A tyrosine on a helix, with an arginine one turn away, is the landmark of this site on a bacterial Fe-S metabolism associated domain-containing protein. The binder is a 116-residue nanobody, numbered sequentially along its chain. All structures and binding effects here are computed, not measured.

The target sequence is: MSDIRNKMEELKNEFSIFDDPREKYIYLVDIAKKSPGVNPADQNDNNKVYGCTSQAWILCEEGSDKTYNFHTDSDAMIVKGLLFILQRLFNGHNKKEILSINGDNILKEIGLGDSISSQRTNGFGAAIHKIQNELVV

The starting nanobody is: EVQLVESGGGLVQAGGSLRLSCAASGSISDALEVGWYRQAPGKQRVVVASILVTGTISYSNSVKGRFTISRDNAKNTVYLQMNSLKPEDTAVYYCWLENTGGKEYWGQGTQVTVSS

Modelled complex:
């Protein structure tokens, strides 16, 4: 299993082929379309990401091997794509690995840092904080 | 620099309709995203509807089926048709535009008040 850093480098390479920010947005939409989302029953207050300007949900499941599986969704297509990237990065990793990542740097390190408005990045940041705060306990 | 000016807000009874307009001082055809946010008293500003550069339209779950976003690139104008209005739709509605480099622009807002 690639570590989270290797997965981030792979995403950086994927985004690096686009010179035009519009193409990065189109690619994010393509990523979002691959997300299975979250069942409506799990789109509840416990899974809701607060501080996001769109509705967003993260369902967290701990495996018997102490690795985590996240399921993400949003009613905004760009946010759904960003959350699926986050899901892809953290799935299959343990608490120590996930908490070692500086969540504030993820978008910059994958090549999206100045391509997306604050409205969208604030939702992504809120999602990361929800994940990492839940794992601290 | 893009300036955005909203119009069309006002007082309406529940079940009624309003059409908001947002006039931009420059071209909106190349914007990465254009849309509408709203802020109810004491609450955070939230997205209502948007149009991506791809043409993809998104609606918040609370307005799907009742609101329609559209744009007229020749007039540099974004519209929000609001039907079947509810008291919960009462808010200041803001036009919003994102350009390349994460640059975003906001209008001054227009008040929509839906009485029961």

Each variant is made from the parent sequence, meaning the best design so far, and compared with it.

Q: True or false: E104D, in the binder's CDR3, changes predicted binding very little.

A: False; predicted binding deteriorates. E104 hydrogen-bonds to target S118 and Q119, while aspartate only grazes that stretch. The charge is the same, so the shorter reach is the likely problem in this setting. E104 stays.

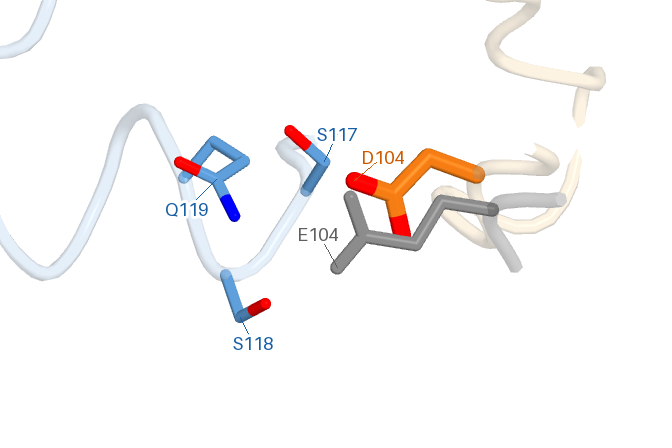
E104D is shown with the old side chain in gray, the new one in orange, and target S117, S118 and Q119 in blue. These views use one predicted model apiece and draw its polar contacts as dashes; the description keeps to bonds found in a majority of the models.

Q: With S50G in CDR2 and E104D together, is binding tightened or loosened?

A: Loosened, by the look of the prediction. Glycine gives up serine's faint contact with target R120, and D104 again misses glutamate's hydrogen bonds. Since E104D is unfavorable alone, glycine's share is unclear. Neither replacement is kept.

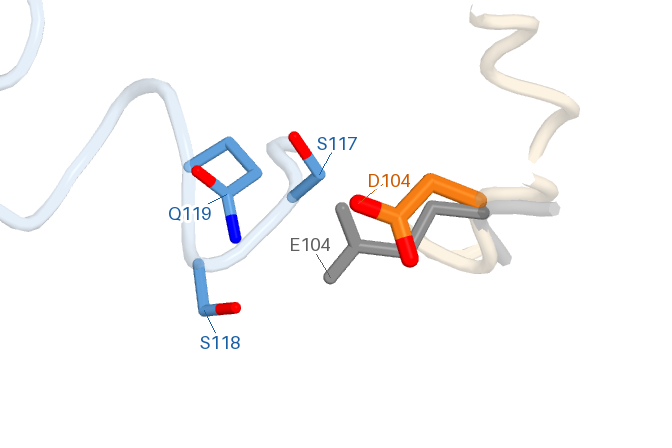
The E104D replacement of this pair appears beside target S117, S118 and Q119.

Q: Does L52Q, in CDR2, make a better or a worse binder?

A: A worse one, as modelled. Leucine rests against target I78, whereas glutamine lies against target Y25 instead. Binder Y37 gains a hydrogen bond to target Q119, but binder E98 loses its bond to Y25 and binder W106 leaves Q119. A polar amide probably suits the greasy I78 poorly, and L52 stays.

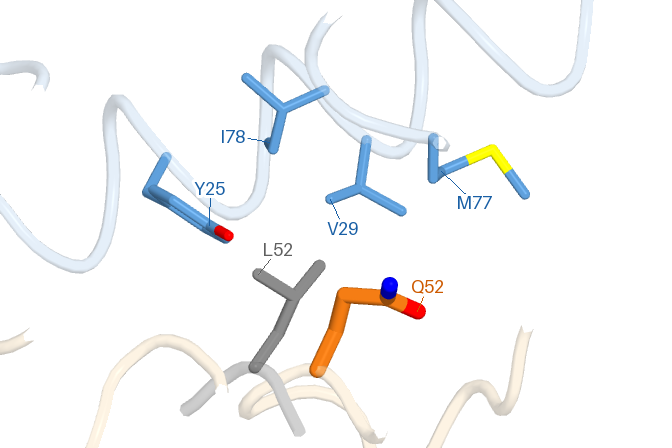
L52Q is shown among target Y25, V29, M77 and I78.

Q: True or false: L32Y, in CDR1, makes little difference.

A: False; predicted binding deteriorates sharply. Leucine nestles against target R22 and Y25. The variant cannot be placed reliably on the target, so its contacts are unknown, though the ring may be too bulky here. L32 stays.

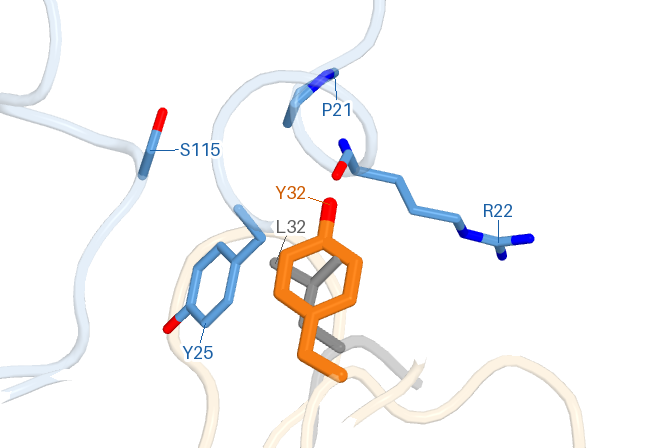
L32Y is shown with target P21, R22, Y25 and S115.

Q: Do S50Y in CDR2 and E104S in CDR3 tighten or loosen binding?

A: They are predicted to loosen it. In the parent sequence, S50 brushes target R120 and E104 hydrogen-bonds to target S118 and Q119. The variant yields no trustworthy arrangement, and neither replacement can be singled out. Both are dropped.

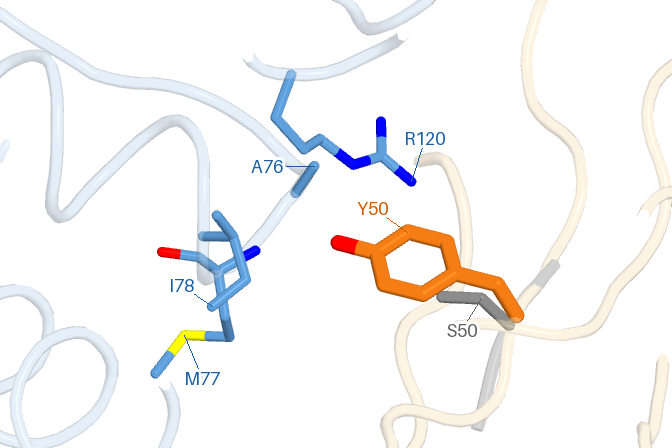
S50Y appears with target A76, M77, I78 and R120.

Q: Would you expect a better or a worse binder from E33Q, in CDR1?

A: A far worse one, by prediction. E33 forms a salt bridge with target R120, and the variant has no dependable binding geometry. Glutamine is nearly the same size but neutral, which suggests that the negative charge is what matters. E33 stays.

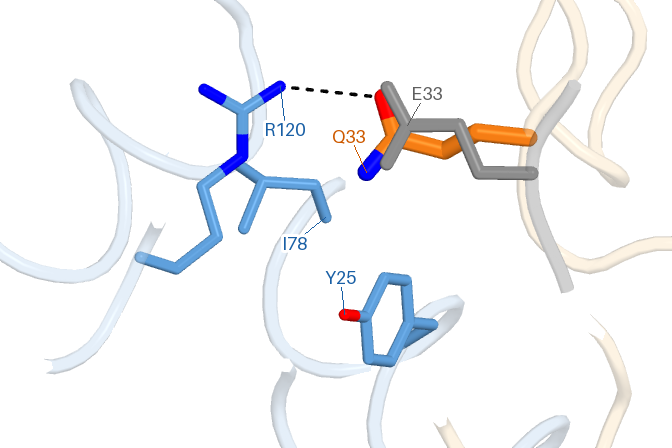
E33Q is shown near target Y25, I78 and R120.

Q: True or false: E98I, in CDR3, leaves binding much as it is.

A: False; predicted binding improves. Glutamate hydrogen-bonds to target Y25 and S117, while isoleucine simply leans on S117. Elsewhere, binder E33 settles against Y25, binder T56 meets target M77, and binder D30 loses its salt bridge to target R22. Burying a charge means stripping away its water, and glutamate's hydrogen bonds may not repay that cost. E98I joins the parent sequence.

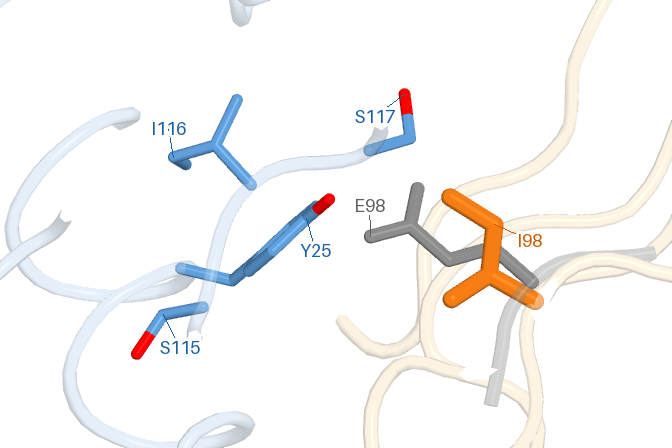
E98I is shown with target Y25, S115, I116 and S117.

Q: With S50G alone, is binding tightened or loosened?

A: Loosened, in the prediction. Serine's light touch on target R120 disappears, and glycine makes no lasting contact. So faint a contact hardly explains the result, although glycine may also make CDR2 more flexible. S50 stays.

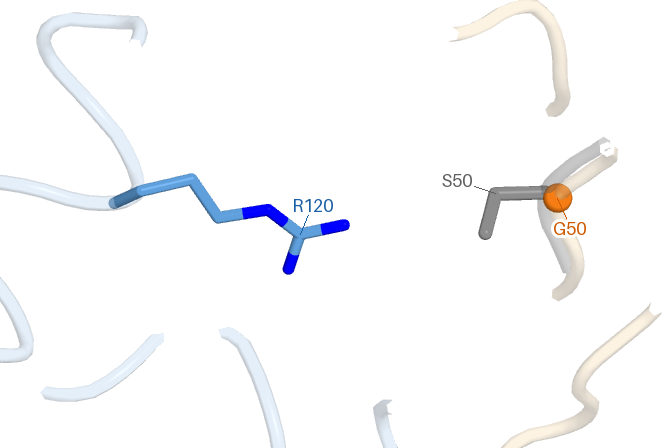
S50G appears beside target R120.

Q: Does L32R turn this into a better or a worse binder?

A: A far worse one, as computed. Leucine now lies against target P21, R22 and Y25. Arginine keeps P21 and Y25 and hydrogen-bonds to the backbone of target S115, but loses R22. A long, positive side chain is plausibly unwelcome beside another arginine, even with a new hydrogen bond. L32 stays.

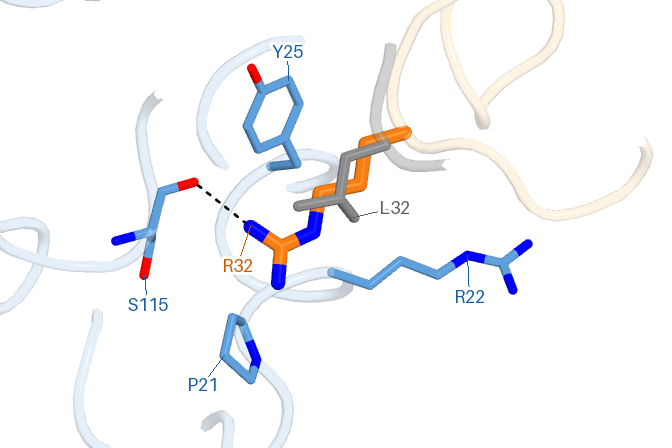
L32R is shown among target P21, R22, Y25 and S115.

Q: True or false: L32V changes binding very little.

A: False; modelled binding deteriorates. Valine still meets target R22 and Y25 but no longer P21. Binder D30 and T100 gain contacts with R22, while binder E33 loses its hydrogen bond and packing with Y25. With larger, charged and smaller side chains all faring worse, leucine seems to offer a suitable nonpolar shape, and it is retained.

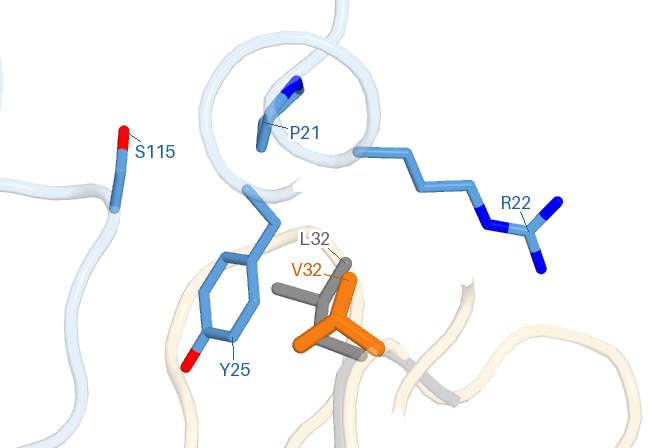
L32V appears with target P21, R22, Y25 and S115.

Q: With W96D, in CDR3, does binding tighten or loosen?

A: It is expected to loosen. Tryptophan only skims target S117 and Q119, and aspartate makes no stable contact. Despite some new contacts with Q119, binder E104 loses its hydrogen bonding to target S118, as does binder N61 to target D75. The large ring may support its neighbors, so even a lightly touching residue can matter. W96 stays.

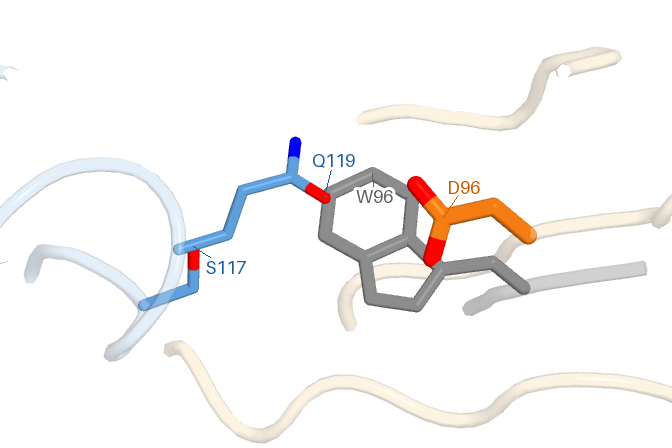
W96D is shown beside target S117 and Q119.

Q: Is the binder better or worse with S58D, in CDR2?

A: Better, according to the prediction. Serine hovers at the edge of target D75, A76 and M77. Aspartate fits against A76 and M77 and hydrogen-bonds to the M77 backbone. M77 lies at the start of a helix, where free backbone NH groups often welcome a carboxylate, which may explain the gain. S58D is carried forward.

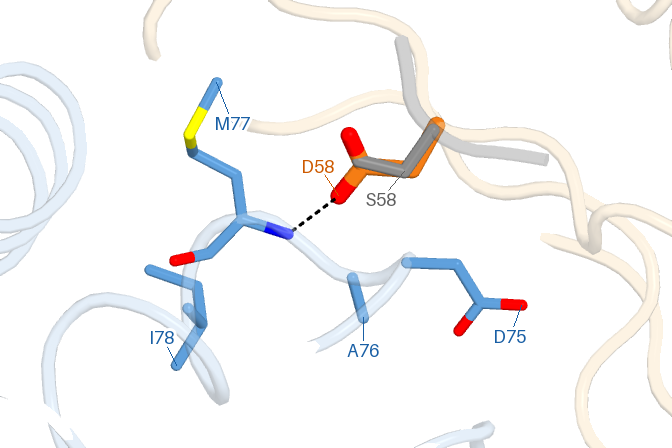
S58D is shown with target D75, A76, M77 and I78.

Q: True or false: T54D in CDR2 and E104D in CDR3 together have little effect.

A: False; predicted binding improves. T54 touches target I26 and V29, and D54 keeps only I26. D104 trades glutamate's hydrogen bonds with target S118 and Q119 for bonding to S117. Binder D30 regains its salt bridge to target R22 and binder V53 meets target Y25 and I26, while binder L32 and W96 lose some packing.

E104D alone is unfavorable in the starting design, but the parent sequence has since changed and T54D is not tested separately, so the credit belongs to the pair. Both are kept.

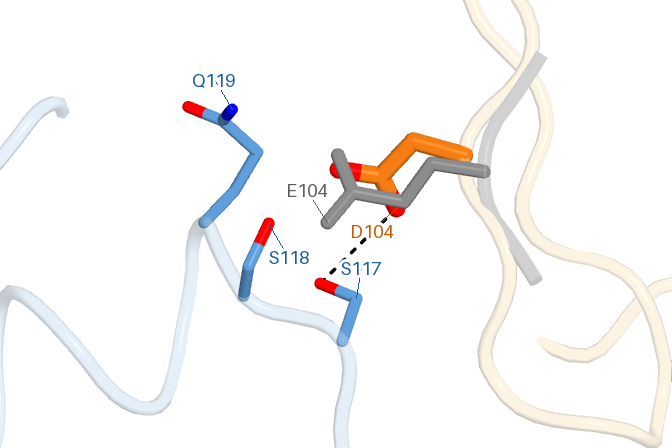
E104D, from this pair, appears with target S117, S118 and Q119.

Q: With D30S, in CDR1, is binding tightened or loosened?

A: Seemingly neither; predicted binding is about the same. The salt bridge with target R22 gives way to a glancing contact. That bridge comes and goes among variants, and perhaps adds little because water competes for both charges. The parent sequence keeps D30.

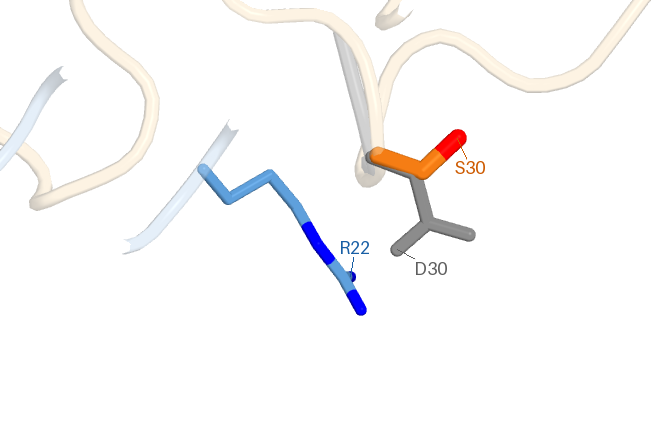
D30S is shown beside target R22.

Q: Can you judge whether I98M, in CDR3, makes a better or a worse binder?

A: A better one, as modelled. Isoleucine rests only on target S117, whereas methionine reaches target Y25, I116, S117 and R120. Binder L52, T100 and D104 also gain packing, against target Y25, P21 and Q119 respectively. A long, flexible, uncharged chain seems to fill this hollow better than branched isoleucine or charged glutamate. I98M is carried forward.

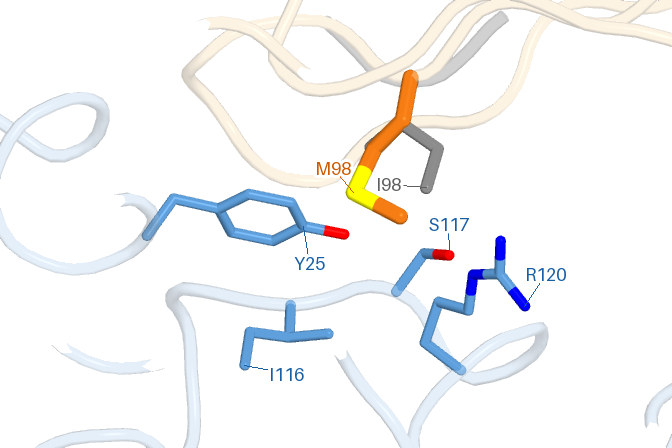
I98M is shown among target Y25, I116, S117 and R120.

Q: True or false: D58Y, in CDR2, changes binding very little.

A: False; predicted binding deteriorates greatly. Tyrosine lies against target D75 and A76 and hydrogen-bonds to the D75 backbone, abandoning aspartate's hold on M77. Among other shifts, binder Y37 takes over from S50 in bonding to target R120, and binder N61 loses its bond to D75. As with serine, the likely shortcoming is the lack of a carboxylate at the helix start, here perhaps compounded by bulk. D58 stays.

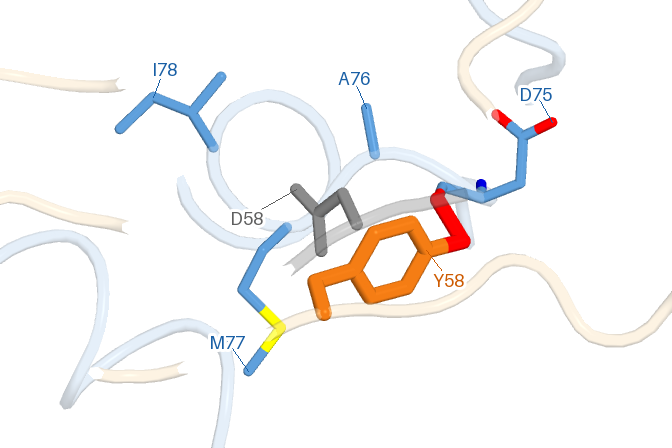
D58Y appears with target D75, A76, M77 and I78.

The best design overall carries T54D, S58D, E98M and E104D. It is predicted to bind far better than the start, with a confidently modelled interface.

Its sequence is: EVQLVESGGGLVQAGGSLRLSCAASGSISDALEVGWYRQAPGKQRVVVASILVDGTIDYSNSVKGRFTISRDNAKNTVYLQMNSLKPEDTAVYYCWLMNTGGKDYWGQGTQVTVSS

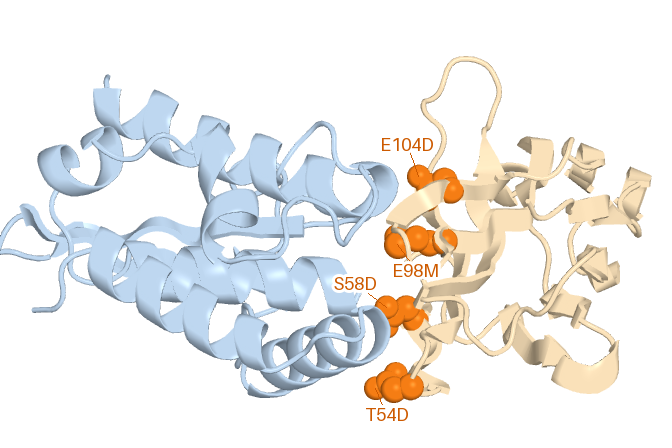
The whole final complex shows the target in pale blue, the binder in pale orange, and the side chains that differ from the start as orange spheres.

The predictions favor a binder that surrounds target Y25 with nonpolar side chains: leucine at 32, leucine at 52 reaching across to target I78, and methionine at 98 extending toward target I116 and R120. They also favor acids in particular places, namely glutamate at 33 to pair with R120 and aspartate at 58 to meet the backbone of target M77.

Around that core, they prefer serine at 50, which hydrogen-bonds to R120 in the final design, and tryptophan at 96. Aspartates at 54 and 104 are supported only as a pair, while the salt bridge from binder D30 looks dispensable. The framework also takes part, with binder V47 pairing backbones with target T53 and binder N61 meeting target D75, though no variant tests these positions.

The predictions argue most strongly against neutralizing position 33, putting tyrosine or arginine at 32, or putting tyrosine at 58. They also disfavor valine at 32, glycine at 50, glutamine at 52 and aspartate at 96.